Designing a minibinder against BetI

A helical, largely hydrophobic site poses a problem of fit: a binder must cover nonpolar side chains without crowding them, while finding partners for the polar groups among them. Here the site belongs to the HTH-type transcriptional regulator BetI from Actinomycetes, and the binder has 64 residues, with three helices. Every structure and effect described is computed, and none has been confirmed by experiment.

Target: MTDPAKRPLNHGDGKEALLAATVRVVATKGLRGMTFRAVADQAGVNNTLIAHHFGTRDKLLAAALEWSMERSIGLANLGEYAGDPESFRSALVENVLSEPALQVFQFEMVLESSRRPDLQPAVRTLYERYVQELAHGRSDLGLSSSAGFDRAMFAALDGLVLQYLGHAITAEQLSEAVQALGAVVAAGPRG

Starting binder: SSSSSKFFIPRDFLYVLLILSALKAKSDKGNDKAKKIYKIGIEVLEDLSKDNPDIKEILDAFLK

This is the structural model for those sequences.
Amino acid sequence: MTDPAKRPLNHGDGKEALLAATVRVVATKGLRGMTFRAVADQAGVNNTLIAHHFGTRDKLLAAALEWSMERSIGLANLGEYAGDPESFRSALVENVLSEPALQVFQFEMVLESSRRPDLQPAVRTLYERYVQELAHGRSDLGLSSSAGFDRAMFAALDGLVLQYLGHAITAEQLSEAVQALGAVVAAGPRG
Amino acid sequence: SSSSSKFFIPRDFLYVLLILSALKAKSDKGNDKAKKIYKIGIEVLEDLSKDNPDIKEILDAFLK
């Protein structure tokens, strides 16, 4: 039985399918469940294409992490849309329902980067981009900002995501914490 | 293993809630631009929550 009808395996389409499949496999089966065969099965492509496109497992993981950042940084434009209500509405709709697998994958890669040097540049870029987008969105929305303050706020937000994903806090506890952070953000670095 | 609805809360959703919470504080102090942006954000999230139980649970708690 040949594979079901799939998009032509040109380098762009096939490569992106493999990156998306890598994220989903790691997010659902963990890094231990990530093999080139598992990724190929998830992507609906032949197993041999992965070595052609990426070479090694660690290079595939690094490429998937970079790809995931492009999907996760969609809210980077939120501040640019603040002066145009319809564009603001559209940006919220497009980005609030981002795939949960992206953030699970990103947390896995952050934890693995201490043992996987090929991941470290991409992990560093991930955090710098998120902190920069928080700073940009706050500035465009009239909320005060500083680099250290924005990094601390992102760290707190990221930690709340971890606690919720781990089932350590309730929706009410999460909401109370987010509101407390919002009050700090509204007051700014010097309150 | 991942049947829990709480597993699917995206970071971007919480970032939006954080920003809206900050804008609410500015709106309460008379900032008309913050008020308009907050209202649009809440309306969009309420609409999205109709089909997303995870969003609805957290949004309901956030609006209390």

Residues numbered above 64 are the target's; the rest are the binder's. Each step is compared with the working design, the best so far.

1. Y15, in the first helix, lies against L75, L134 and L157 and hydrogen-bonds to E133's backbone; I40 meets P85 and F88, F62 meets Q179, and K6 grazes Y164. Would we regret ordering K6S/Y15M/I40Y/F62V? Probably; predicted binding gets much worse. M15 keeps nonpolar contacts but lacks the hydrogen bond, and Y40 loses F88. Either loss could contribute.

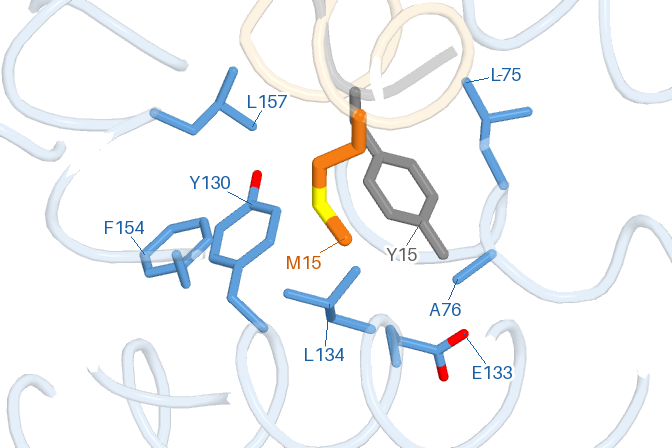
Y15M near target Y130, E133, L134 and L157, with the old side chain gray, the new one orange and target residues blue. In every panel, a dashed line is a polar contact in that particular model; the text follows the consensus of the predictions, so the two can differ.

2. In the first helix, L14 touches V161 and L174, while L18 touches L157, L181 and V185. Say we engineer L14M/L18F: gain, loss or no real change? A predicted loss. M14 keeps the same partners and F18 adds L134, M153 and G182. More contact need not mean better fit, and the ring may crowd this patch.

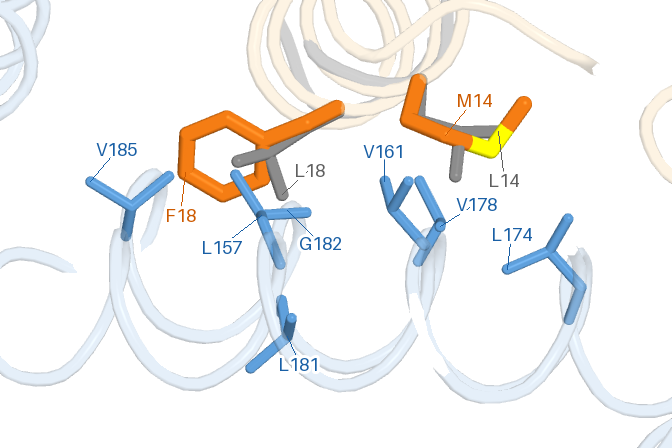
L18F and L14M near target L157, V161, L174 and L181.

3. F8 rests on P100, K26 on L143 and A186, L45 on V96, and I58 on Y164, A171 and L174. Is F8Y/K26V/L45V/I58V a poorer binder? No, it is predicted to be about equivalent, and is set aside. V58 preserves isoleucine's contacts and Y8 adds Q103, while V26 and V45 touch less. These positions may be forgiving, or small effects may cancel.

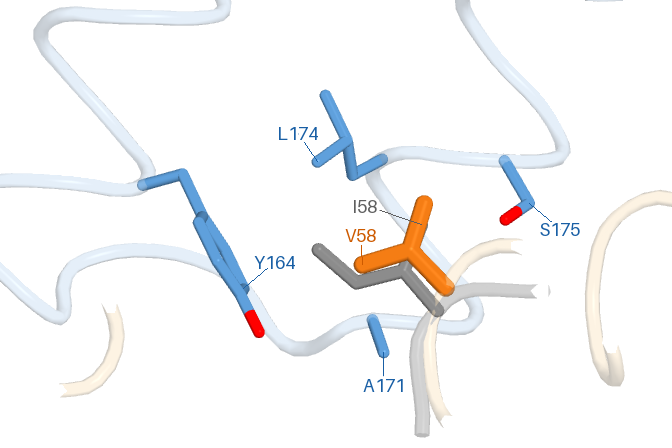
I58V near target Y164, A171, L174 and S175.

4. I19 leans on R138, and I40, in the second helix, on P85 and F88. Would I19L/I40M beat the working design? Most likely, yes, by the prediction, and both changes carry forward. L19 turns to L141, and M40 reaches A82 while retaining its old partners. Flexible methionine may follow this surface better than isoleucine or step 1's tyrosine, though L19 could deserve the credit.

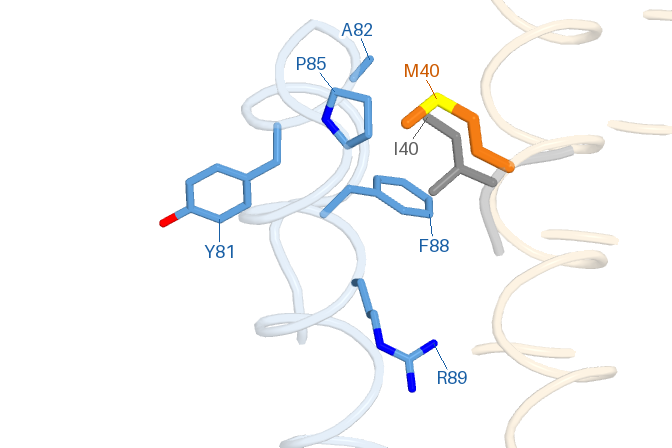
I40M near target A82, P85 and F88.

5. K26 touches L143, and L45 touches L92 and V96. Were the binder to carry K26H/L45Y, how would it fare? Likely worse, as modelled. H26 trades L143 for A186, hydrogen-bonding to its backbone, and Y45 finds no new partner. Elsewhere, S21 and F62 lose hydrogen bonds to Q179 and S175, so the rings may disturb how the binder sits.

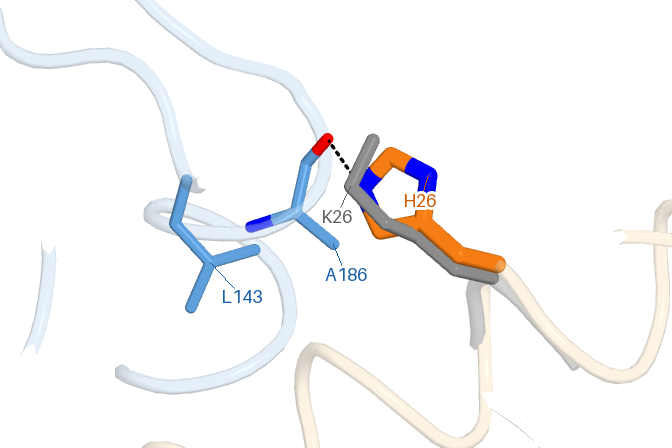
K26H near target L143 and A186.

6. In the N-terminal loop, F7 touches L165 and I9 touches Y164 and Q103. A22 nestles against L143, G182, V185 and A186, and D47 forms a salt bridge with R89. If we make F7I/I9M/A22P/D47Y, do we lose affinity? Yes, predicted affinity falls sharply. P22 loses L143 and V185, and Y47 exchanges the salt bridge for contact with V93. Proline, lacking an amide hydrogen, probably also strains the first helix.

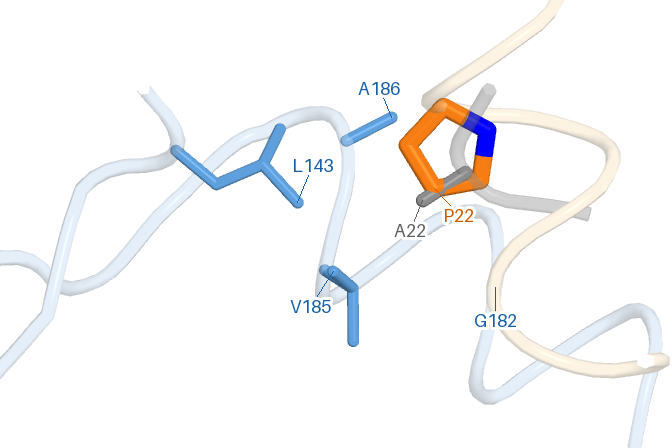
A22P near target L143, G182, V185 and A186.

7. F8 touches P100, and I55, in the third helix, touches V96. Is F8A/I55M an order we would regret? Not really; predicted binding is essentially unchanged, and the working design stays. Both replacements keep their partners, suggesting that the ring at position 8 is dispensable here.

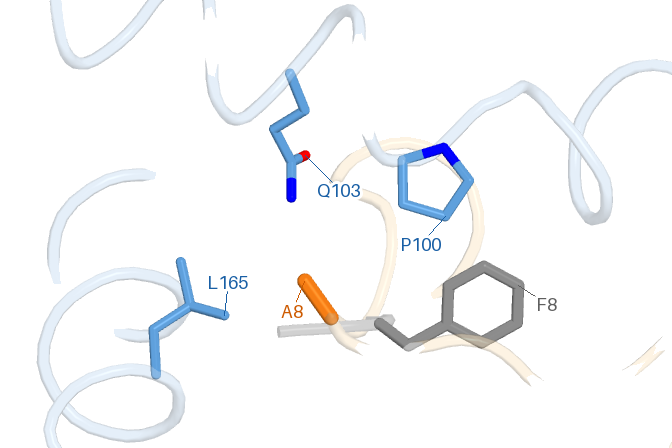
F8A near target P100, Q103 and L165.

8. R11 forms a salt bridge with D158 and hydrogen bonds with Q103, Q106 and Y130. L18 sits among M153, L157, L181 and V185, and F8 meets P100. Does F8K/R11G/L18N bring a gain, a loss or neither? A large predicted loss. G11 retains only the backbone bond to Q103, and K8 moves to L165. N18 bonds to V178's backbone but puts a polar amide in nonpolar surroundings. Both that mismatch and the missing arginine are plausible causes.

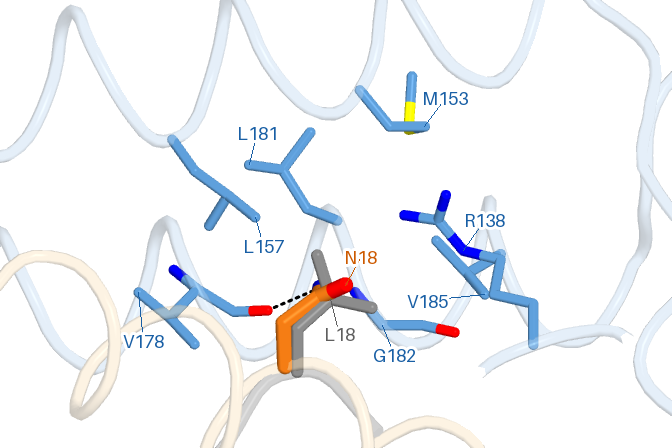
L18N near target L157, V178 and L181.

9. S5 has no lasting contact, L18 occupies that same nonpolar patch, and V44 meets F88, R89 and L92. Does S5I/L18I/V44T bind more poorly than the working design? No, it is predicted to bind better, and all three changes are kept. I18 contacts M153, V178 and L181, T44 retains R89 and L92, and I5 remains free. Isoleucine may suit the patch in shape, but the contacts do not clearly explain the gain.

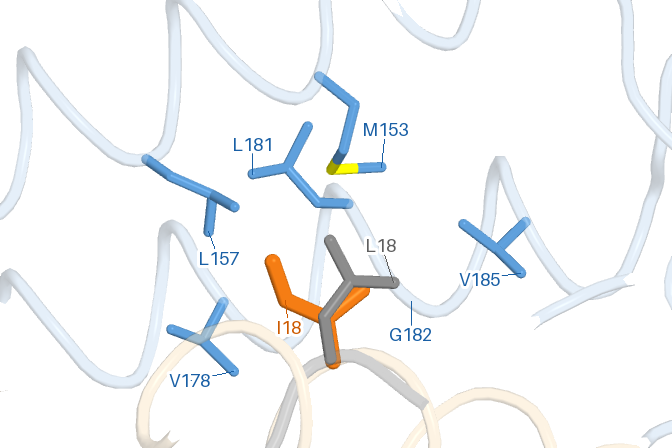
L18I near target M153, V178 and L181.

10. K6 touches H167, F8 now spreads from P100 to L165, D12 meets N95, and K26 meets L143 and A186. Assuming K6E/F8S/D12E/K26L were built, would it beat the working design? Probably not; they are predicted to be even, so nothing is adopted. S8 gives up the ring's nonpolar contacts but hydrogen-bonds to Q103, and E12 bonds to Y130, while E6 and L26 only skim the target. The new bonds may offset the lost packing.

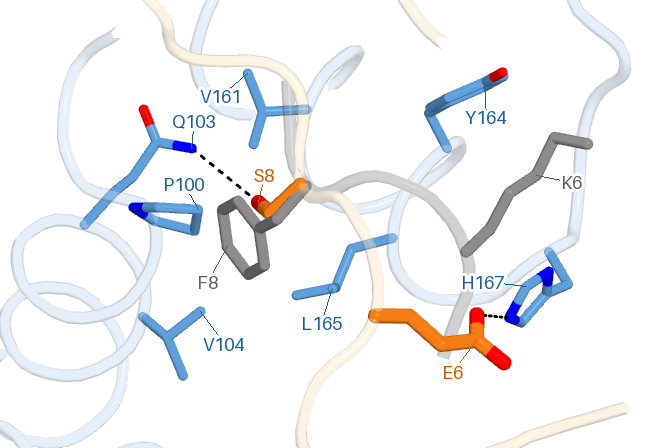
F8S and K6E near target P100, Q103, L165 and H167.

11. F7 grazes Y164, which I9 and I58 also touch, and L14 meets L160, V161 and L174. How would a binder carrying F7H/I9V/L14V/I58V fare? Likely better, the prediction says, and it becomes the working design. H7 lies against Y164 and H167 and hydrogen-bonds to Y164's backbone, while V14 meets L157 and V161. The smaller valines may permit a closer fit, although I58V also featured in the neutral step 3.

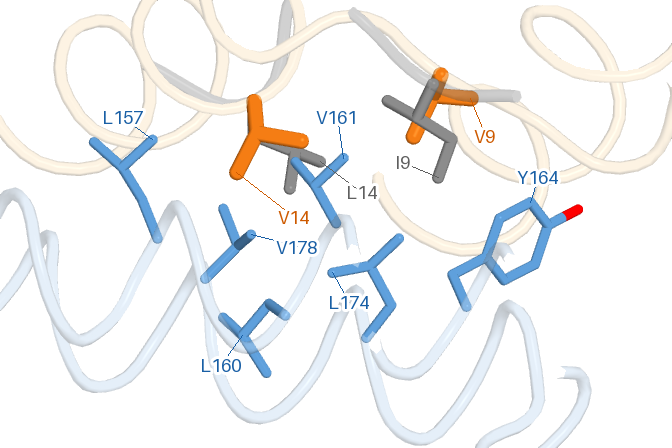
L14V and I9V near target L157, V161 and Y164.

12. F13 covers V96, L17 brushes V178, L19 now rests on R138, and L48 lies across V93, V96 and L97. Does F13G/L17R/L19V/L48R cost us affinity? Yes, a great deal in the prediction, and the binder shifts position. R17 bonds to S175, but G13 loses contact, V19 scarcely reaches L141 and R48 keeps only V93. Uncovering the hydrophobic surface around V96 is a likely cause.

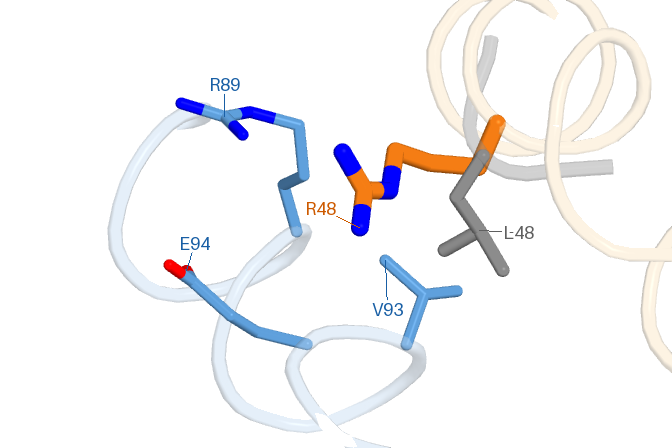
L48R near target R89, V93 and E94, with the old binder laid onto the new pose.

13. R11 pairs with D158 and bonds to Q103 and Q106, F8 spans P100 to L165, K26 touches L143, and F62 lies against V178 and Q179. Would ordering F8L/R11I/K26E/F62K be a mistake? Probably; predicted binding is far weaker. I11 finds nonpolar neighbours but loses those polar interactions, L8 moves to H167, E26 keeps L143 and K62 is nearly detached. Together with step 8, this implicates the arginine, though neither step isolates it.

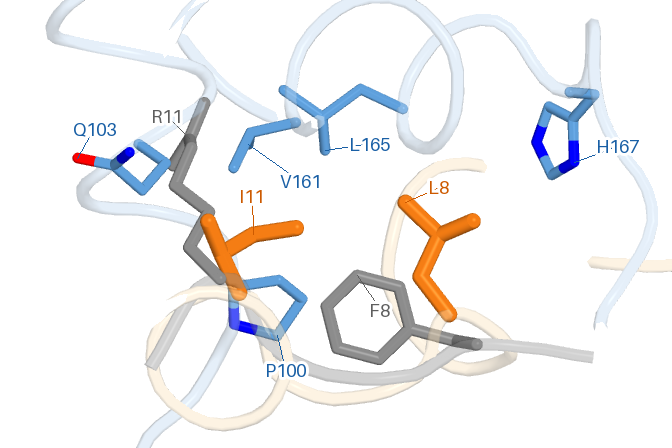
R11I and F8L near target P100, Q103, V161 and H167, with the old binder laid onto the new pose.

14. V16 touches L78 and L92, while E57 touches A171 and hydrogen-bonds to Y164. Say we introduce V16L/E57M: what happens to binding? No real change is predicted, and the working design stands. L16 keeps the same partners and M57 keeps A171. D54 takes over the bond to Y164, perhaps compensating.

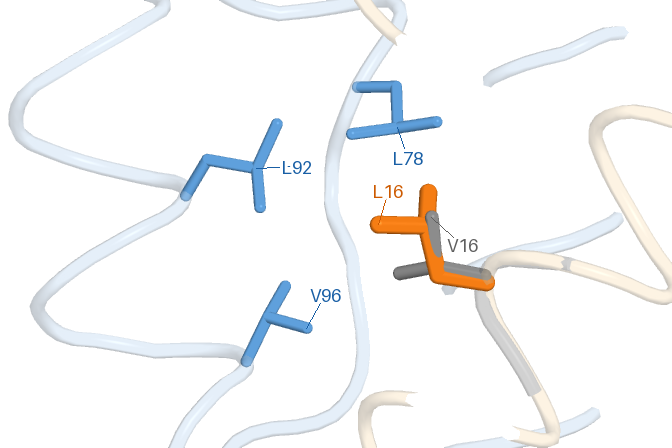
V16L near target L78, L92 and V96.

15. L19 rests on R138, while L17 and L23 lightly touch V178 and L141, respectively. Is L17F/L19W/L23A a poorer binder? Yes, a far poorer one as modelled. F17 gains nothing, A23 loses contact and W19 meets L141. Y15 also loses its hydrogen bond to L134's backbone, suggesting that the added bulk unsettles the first helix.

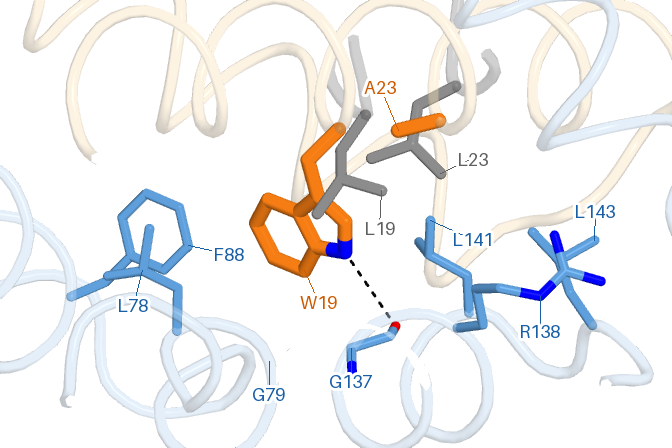
L19W and L23A near target R138, L141 and L143.

The best design overall comes from step 11 and combines I19L/I40M, S5I/L18I/V44T and F7H/I9V/L14V/I58V. It is predicted to bind far better than the start, with a confidently modelled interface.

Final binder: SSSSIKHFVPRDFVYVLILLSALKAKSDKGNDKAKKIYKMGIETLEDLSKDNPDIKEVLDAFLK

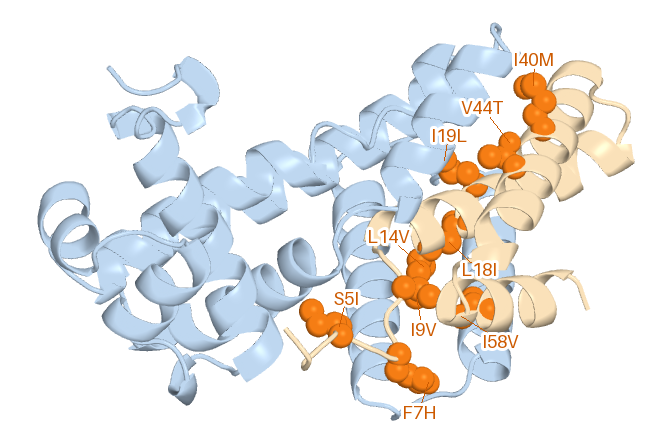
The final complex, with the target pale blue, the binder pale orange and side chains that differ from the start as orange spheres.

What does BetI want? Since changes came in groups, preferences at single positions are inferences. The predictions favor a first helix with R11 paired to D158, Y15 bonded to the target's backbone, modest aliphatic side chains at 14, 18 and 19, and alanine at 22. They favor nonpolar cover from F13 and L48 around V96, M40 against F88, and V58 and F62 in the third helix, with H7 bonding to Y164's backbone and D47 pairing with R89. Positions 8, 16, 55 and 57 look more tolerant. The predictions argue against losing R11, putting proline or glycine in the first helix, placing large rings at 18, 19 or 40, and introducing polar groups at 18 or 48.